Mutating a minibinder against the nitrite reductase small subunit

The target is the nitrite reductase (NADH) small subunit from Actinomycetes.

Target sequence: MTVLHEPPPAAPPGTPPGEDTAPRWTPVCAYTDLLPERGVCALVGRHQIALFRTFDGELFAIGNHDPFSGAQVLSRGIVGTRGGSPVVISPMHRQTFSLATGACLDDPAVAVPTYPVRLSGGAVEVGAP

Starting binder sequence: NKNKRRRIVIQAENGLPIIAIINEEIDEEELLNIVEALYGIADSEEEFKKLIEKMIKKLKKMDPKIAERFEKVFEKYMKKLEEEKEKEKQ

A model of the two together, with the target as the first chain:
Amino acid sequence: MTVLHEPPPAAPPGTPPGEDTAPRWTPVCAYTDLLPERGVCALVGRHQIALFRTFDGELFAIGNHDPFSGAQVLSRGIVGTRGGSPVVISPMHRQTFSLATGACLDDPAVAVPTYPVRLSGGAVEVGAP
Amino acid sequence: NKNKRRRIVIQAENGLPIIAIINEEIDEEELLNIVEALYGIADSEEEFKKLIEKMIKKLKKMDPKIAERFEKVFEKYMKKLEEEKEKEKQ
């Protein structure tokens, strides 16, 4: 069908919460710059993002802040799988986080944020407000 | 495109990169995030300080005023770390 209606702007100028109607895509690196199973820390505005490429070539982006240690270290984590789903294990206290949902597998009350990620023209782009 | 983003890459000794996407409107909270990311990826305080020096040099090429502000944020961060070390010795 021919036309996508854009919703009205959600926020006035000068007060940009992270609630834009569409994500602001930021190129971070080339896809080929990402090594399978190895993280990259990307700093985009106020967002500190751990970016991962899995063995199967999927892209995931989660917050880099480890809520258990308080340190910005999740990009250093060990990538693996639990129940067929991709995870990262924090290097500090070994808590495990889902790359897809951000949920801590060891404590259901804890989660880290997730960020949209896409491949566009060979570039990995992260959606952060 | 006058407010375009710049891409700065810092590589830790363990090979892990930090990629900072910044522009001229970067604020002090964002500068602190960079300091904290460099602290988190470094394997020692010596490496941390070397990574900070590398970031300062790259920021100076982009905007010397941002580099000066980054230095001040780093100095405040180090003061807090030293105060925490003194409390642990007591």
């Amino acid at each position: 069908m021919t036309v996508l209606h854009e919703p009205p702007p959600a926020a006035p100028p000068g007060t940009p919460p992270g609630e834009d109607t569409a994500p602001r895509w930021t190129p971070v690196c080339a896809y080929t710059d990402l090594l399978p199973e190895r993280g990259v820390c990307a700093l985009v505005g106020r967002h500190q993002i751990a970016l991962f490429r899995t063995f199967d070539g999927e892209l995931f982006a989660i917050g880099n802040h480890d809520p258990f240690s308080g340190a910005q270290v999740l990009s250093r984590g060990i990538v693996g799988t639990r129940g067929g789903s991709p995870v990262v294990i924090s290097p500090m206290h070994r808590q495990t986080f889902s790359l897809a949902t951000g949920a801590c597998l060891d404590d259901p009350a804890v989660a880290v944020p997730t960020y949209p990620v896409r491949l566009s023209g060979g570039a990995v782009e992260v959606g952060a407000p | 495109n006058k407010n375009k983003r710049r891409r700065i890459v810092i590589q830790a000794e363990n090979g892990l990169p930090i990629i900072a996407i910044i522009n001229e409107e970067i604020d002090e909270e964002e500068l602190l995030n960079i300091v904290e990311a460099l602290y988190g990826i470094a394997d020692s305080e010596e490496e941390f300080k070397k990574l900070i020096e590398k970031m300062i040099k790259k920021l100076k090429k982009m905007d010397p005023k941002i580099a000066e502000r980054f230095e001040k944020v780093f100095e405040k961060y180090m003061k807090k770390l030293e105060e925490e070390k003194e409390k642990e010795k007591q």

All structures and binding effects here are predictions, not measurements, and may be mistaken.

What do I21A and N33Y do to the starting binder, our first template? Predicted affinity falls sharply, and both mutations are dropped. In the binder's second strand, A21 keeps the backbone hydrogen bond to target L43 but loses isoleucine's packing against target T26 and V44. In the first helix, Y33 lies against target R46, H47 and Q48 but gives up a hydrogen bond to the R46 backbone. Either loss could be responsible.

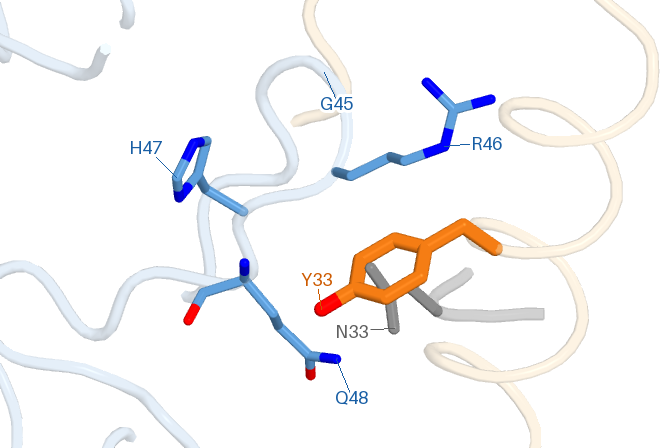
N33Y is shown with the old side chain gray, the new one orange, and target G45, R46, H47 and Q48 blue. In every panel, a dashed line is a polar contact in that particular model; only those that persist from model to model count as bonds in the text.

How does L16Y, in the second strand, fare? The design ranks higher and becomes the template. Leucine and tyrosine both rest against target R38 and R76, so the partners are unchanged. A broad, flat group may simply fit the flat ends of these arginines better than a branched one does.

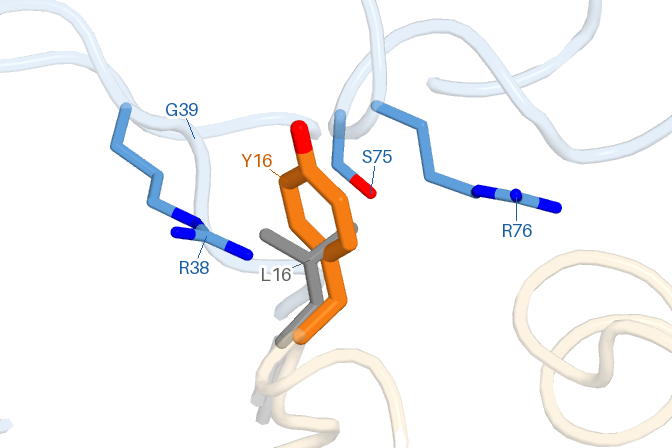
L16Y is shown with target R38, S75 and R76.

What happens with R5Q, in a binder loop? Predicted affinity is about the same, and the template stays. Glutamine removes a positive charge near target R24, but the hydrogen bond to target T26 dwindles to a glancing contact. The effects may cancel, or both may be small.

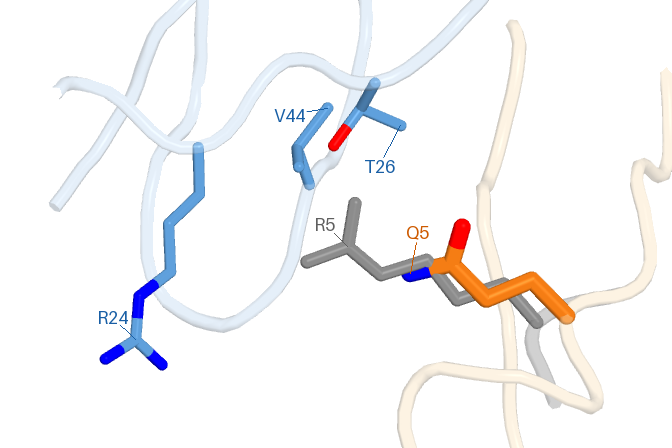
R5Q appears beside target R24, T26 and V44.

Does E36P, in the first helix, make a difference? The predicted effect is neutral, so E36 remains. Glutamate only grazes target Q72, and proline grazes target Q48 and Q72. Proline often strains a helix, but no net cost shows at this peripheral site.

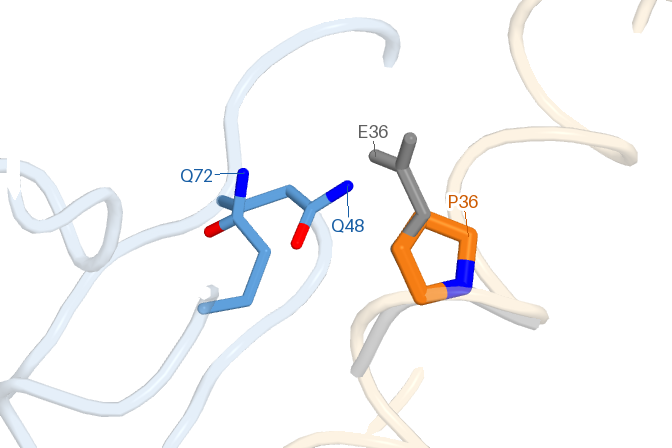
E36P is drawn with target Q48 and Q72.

What comes of Y16R? The design ranks about level with the template, which keeps Y16. Arginine still lies against target R76, but packing against target R38 gives way to a close approach of like charges. Its own flat end may stand in for the ring well enough to offset that repulsion.

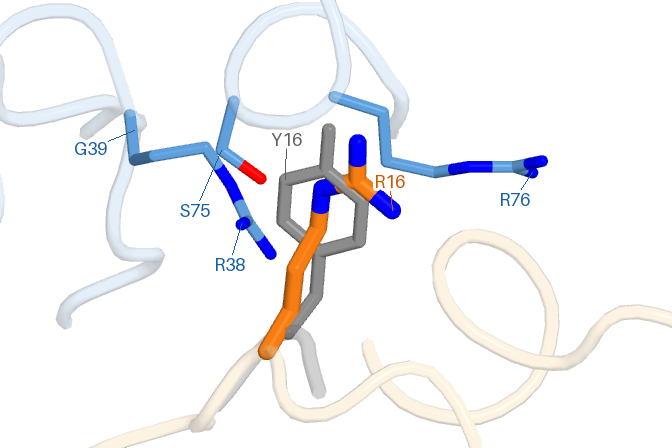
Y16R appears with target R38, S75 and R76.

How do R5L and Y16E act together? Predicted affinity falls, and neither is kept. L5 loses the hydrogen bond to target T26. E16 forms a salt bridge with target R76 but leaves target R38, and backbone hydrogen bonds vanish between binder N14 and target R38 and between binder P17 and target C41. Loosening of this end of the strand is a plausible cause, though the mutations are not separated.

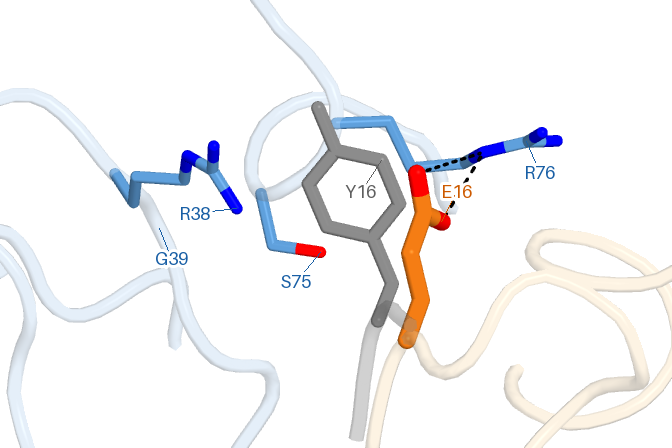
Y16E is drawn beside target R38, S75 and R76.

What does I19T do in the second strand? The predicted effect is strongly negative, so I19 stays. Threonine preserves the backbone hydrogen bonds to target C41 and L43 but loses isoleucine's contact with target V28. Strand pairing alone seems insufficient: a smaller, polar side chain probably leaves this hydrophobic patch poorly covered.

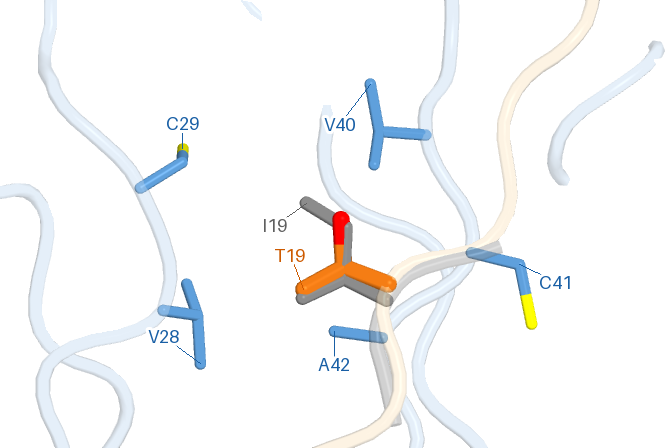
I19T is shown among target V28, C29, V40 and C41.

What follows from the loop mutations N14D and D27G? The design ranks far lower and is set aside. D14 retains the backbone hydrogen bond to target R38 and adds a salt bridge to target R76, while G27 loses the salt bridge to target R46. That loss, or glycine's flexibility, may outweigh the gain, although D14 could carry its own cost.

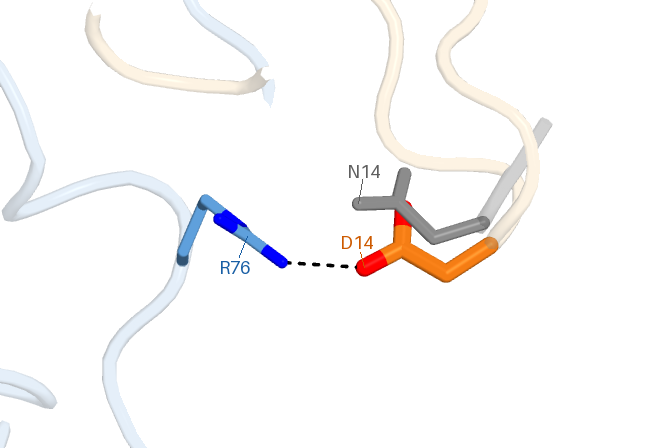
N14D appears next to target R76.

How does the binder respond to Y16D and D27W? Predicted affinity falls steeply, and the template is unchanged. D16 trades the ring's packing against target R38 and R76 for a salt bridge to R38, and binder I41 also loses touch with R76. W27 finds no stable partner to replace the salt bridge to target R46. Both sites plausibly contribute, and again a new charge pair does not rescue the design.

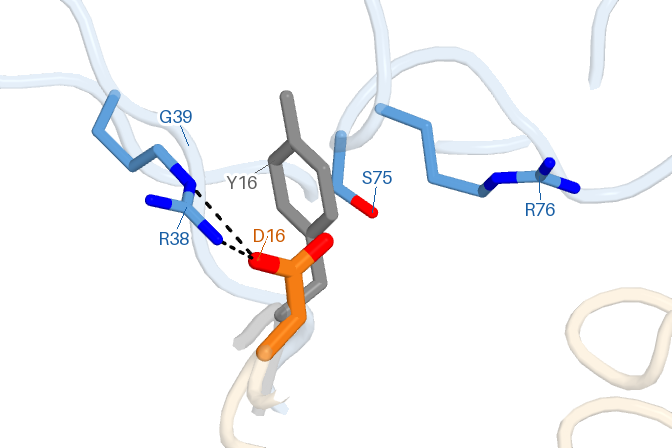
Y16D is shown near target R38, S75 and R76.

What about P17K in the second strand with I34A in the first helix? Predicted affinity rises, and both mutations enter the template. Like proline, K17 rests on target V40 and pairs through its backbone with target C41. A34 only brushes target L43, which isoleucine covers more fully. These contacts do not explain the gain; lysine may suit a strand better than proline, but neither mutation is tested alone.

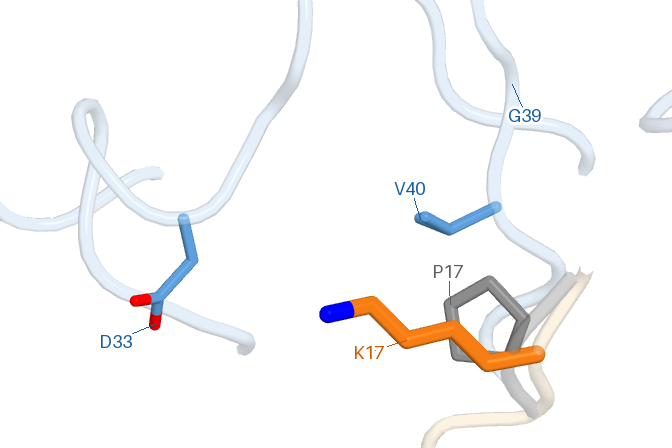
P17K is drawn with target D33, G39 and V40.

Where do I19V and I21T leave the design? It ranks lower, and both isoleucines stay. The backbone pairing survives, and T21 still meets target T26, but V19 reaches only target V28, whereas I19 in this template also reaches target C29. Less hydrophobic bulk along this face of the strand is a likely reason.

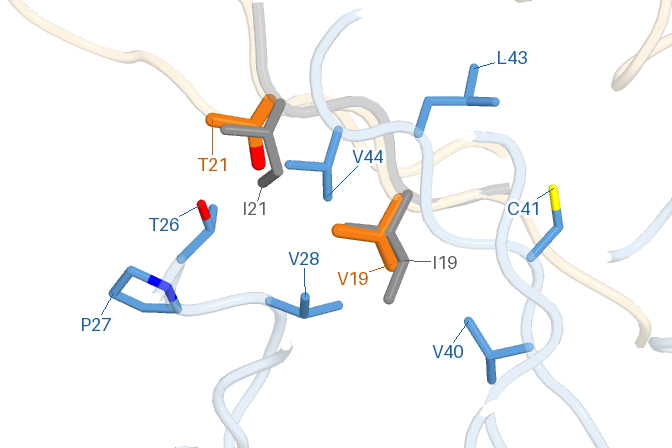
I19V and I21T appear with target T26, V28, C41, L43 and V44.

Does R5T shift the prediction? Predicted affinity hardly moves, and R5 is retained. Threonine loses the hydrogen bond to target T26 and makes no lasting contact in its place, which suggests that this bond contributes little.

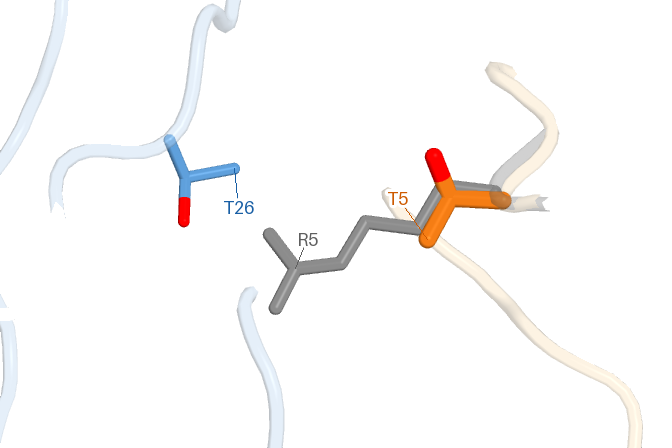
R5T is shown beside target T26.

What results from Y16V and I18L, both in the second strand? The predicted effect is negative, and the pair is discarded. L18 touches target C41 and L43 just as isoleucine does. V16 keeps target R76 but loses target R38, and binder I41 no longer meets R76. The shorter reach at position 16 is the more visible explanation, though leucine's shape could also matter.

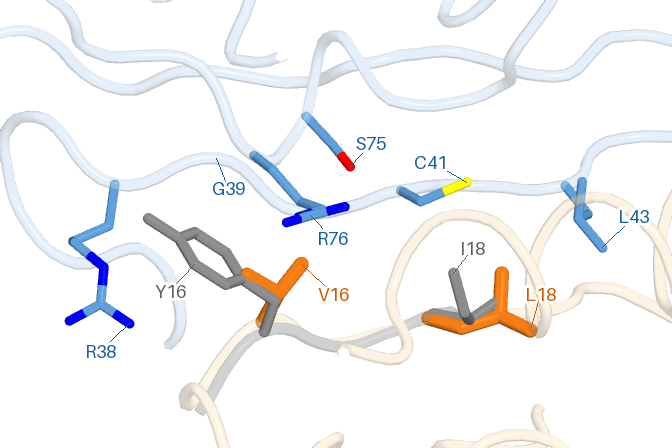
Y16V and I18L are drawn with target R38, C41, L43 and R76.

How does E30D, in the first helix, compare? It ranks about the same and is not adopted. Glutamate lies against target G45 and R46, while the shorter aspartate forms a salt bridge with R46 instead. The two arrangements appear to be of similar value.

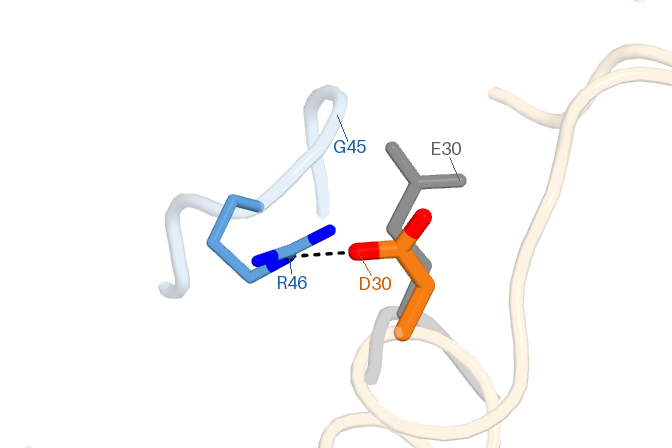
E30D appears beside target G45 and R46.

What do Y16F and N33Q change? Predicted affinity holds steady, and so does the template. F16 keeps the ring against target R38 and R76, suggesting that tyrosine's hydroxyl is dispensable. Q33 exchanges the hydrogen bond to the target R46 backbone for an added one to target Q48, apparently an even trade.

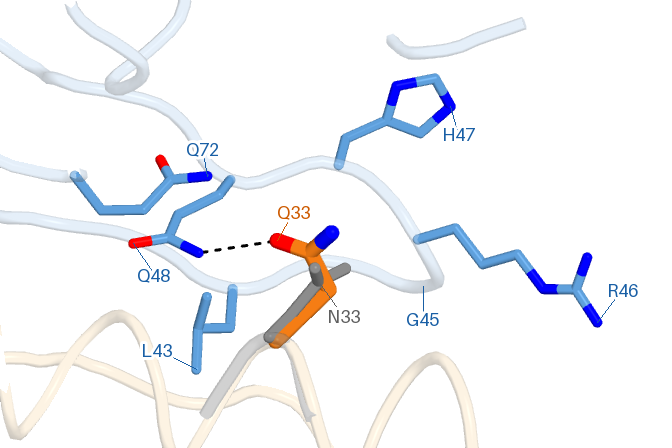
N33Q is shown with target R46, H47, Q48 and Q72.

What is the effect of A20M in the second strand with E36L in the first helix? The predicted effect is negligible, and neither is carried forward. Methionine sits against target L43 as alanine does, and L36 only skims target Q72, where glutamate skims both Q48 and Q72. The added hydrophobic surface seems to find nothing new to cover.

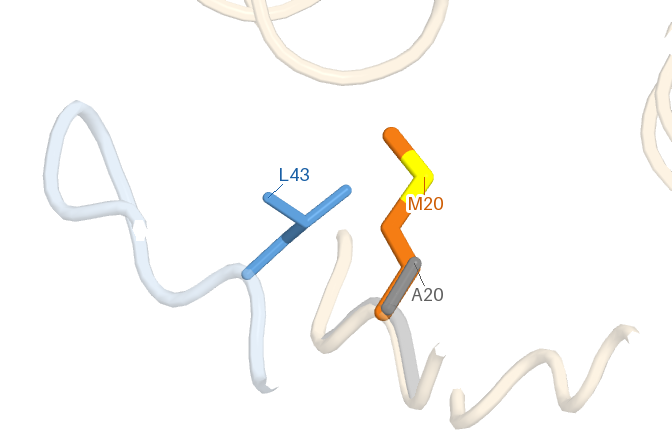
A20M is drawn next to target L43.

How do I18V in the second strand and E29F in the first helix turn out? The predicted effect is positive, and this design becomes the template. V18 maintains contact with target C41 and L43. F29 gives up glutamate's salt bridge to target R46 but still lies against that residue, while binder I41 loses contact with target R76. A ring against arginine may be favorable, as may valine's preference for strands, but the credit cannot be divided.

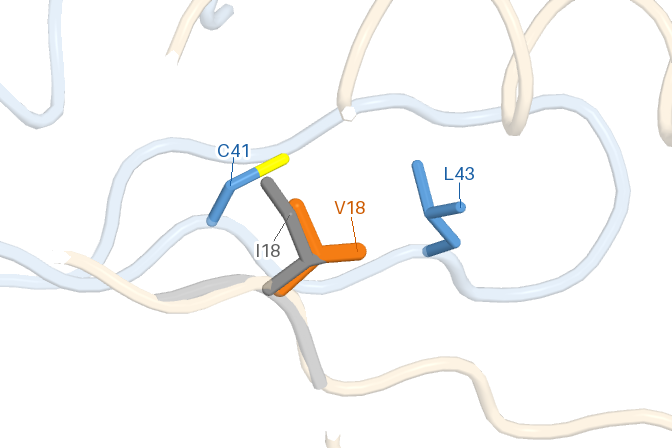
I18V appears with target C41 and L43.

What happens when E30D is paired with E36T? The design ranks roughly level, so the template stands. D30 again swaps packing against target G45 and R46 for a salt bridge to R46, and T36 turns a faint contact with target Q48 into a hydrogen bond. Such polar bonds may gain little over bonds to water.

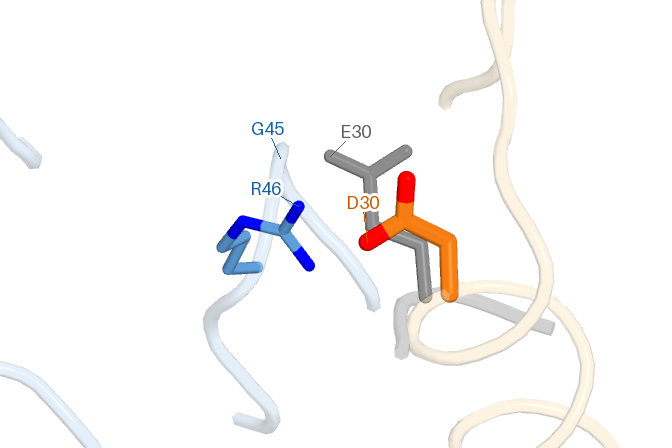
E30D is shown near target G45 and R46.

The best design overall carries L16Y, P17K, I18V, E29F and I34A. It ranks far higher than the start, and its interface is predicted with confidence.

Final binder sequence: NKNKRRRIVIQAENGYKVIAIINEEIDEFELLNAVEALYGIADSEEEFKKLIEKMIKKLKKMDPKIAERFEKVFEKYMKKLEEEKEKEKQ

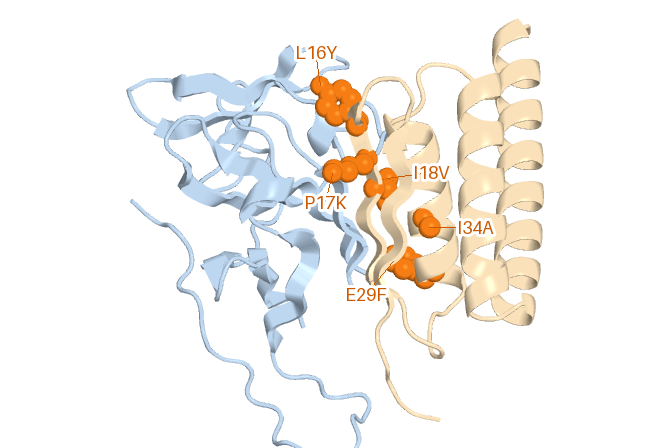
The final complex is shown with the target pale blue, the binder pale orange, and side chains that differ from the start as orange spheres.

For this target, the predictions favor a binder strand whose backbone, at positions 17, 19 and 21, pairs with target C41 and L43. They favor isoleucine at 19, over target V28 and C29, and probably at 21, against target T26; designs with smaller or more polar residues there rank lower. Modest hydrophobic side chains at binder positions 18, 20 and 37 suffice around target L43. Binder K17 with A34, and V18 with F29, are supported only as pairs.

The target's arginines anchor much of the rest. Binder position 16 does best with a large, flat side chain against target R38 and R76: tyrosine, with phenylalanine or arginine comparable. In the best model, binder D27, F29 and E30 gather around target R46, binder N33 hydrogen-bonds to target R46 and Q48, and binder G40 and D43 hold target R76. Binder positions 5 and 36 tolerate varied side chains. On the evidence of paired mutations, the predictions advise against acidic or small residues at 16 and against removing D27, and they give no reason to trade good packing for an extra salt bridge.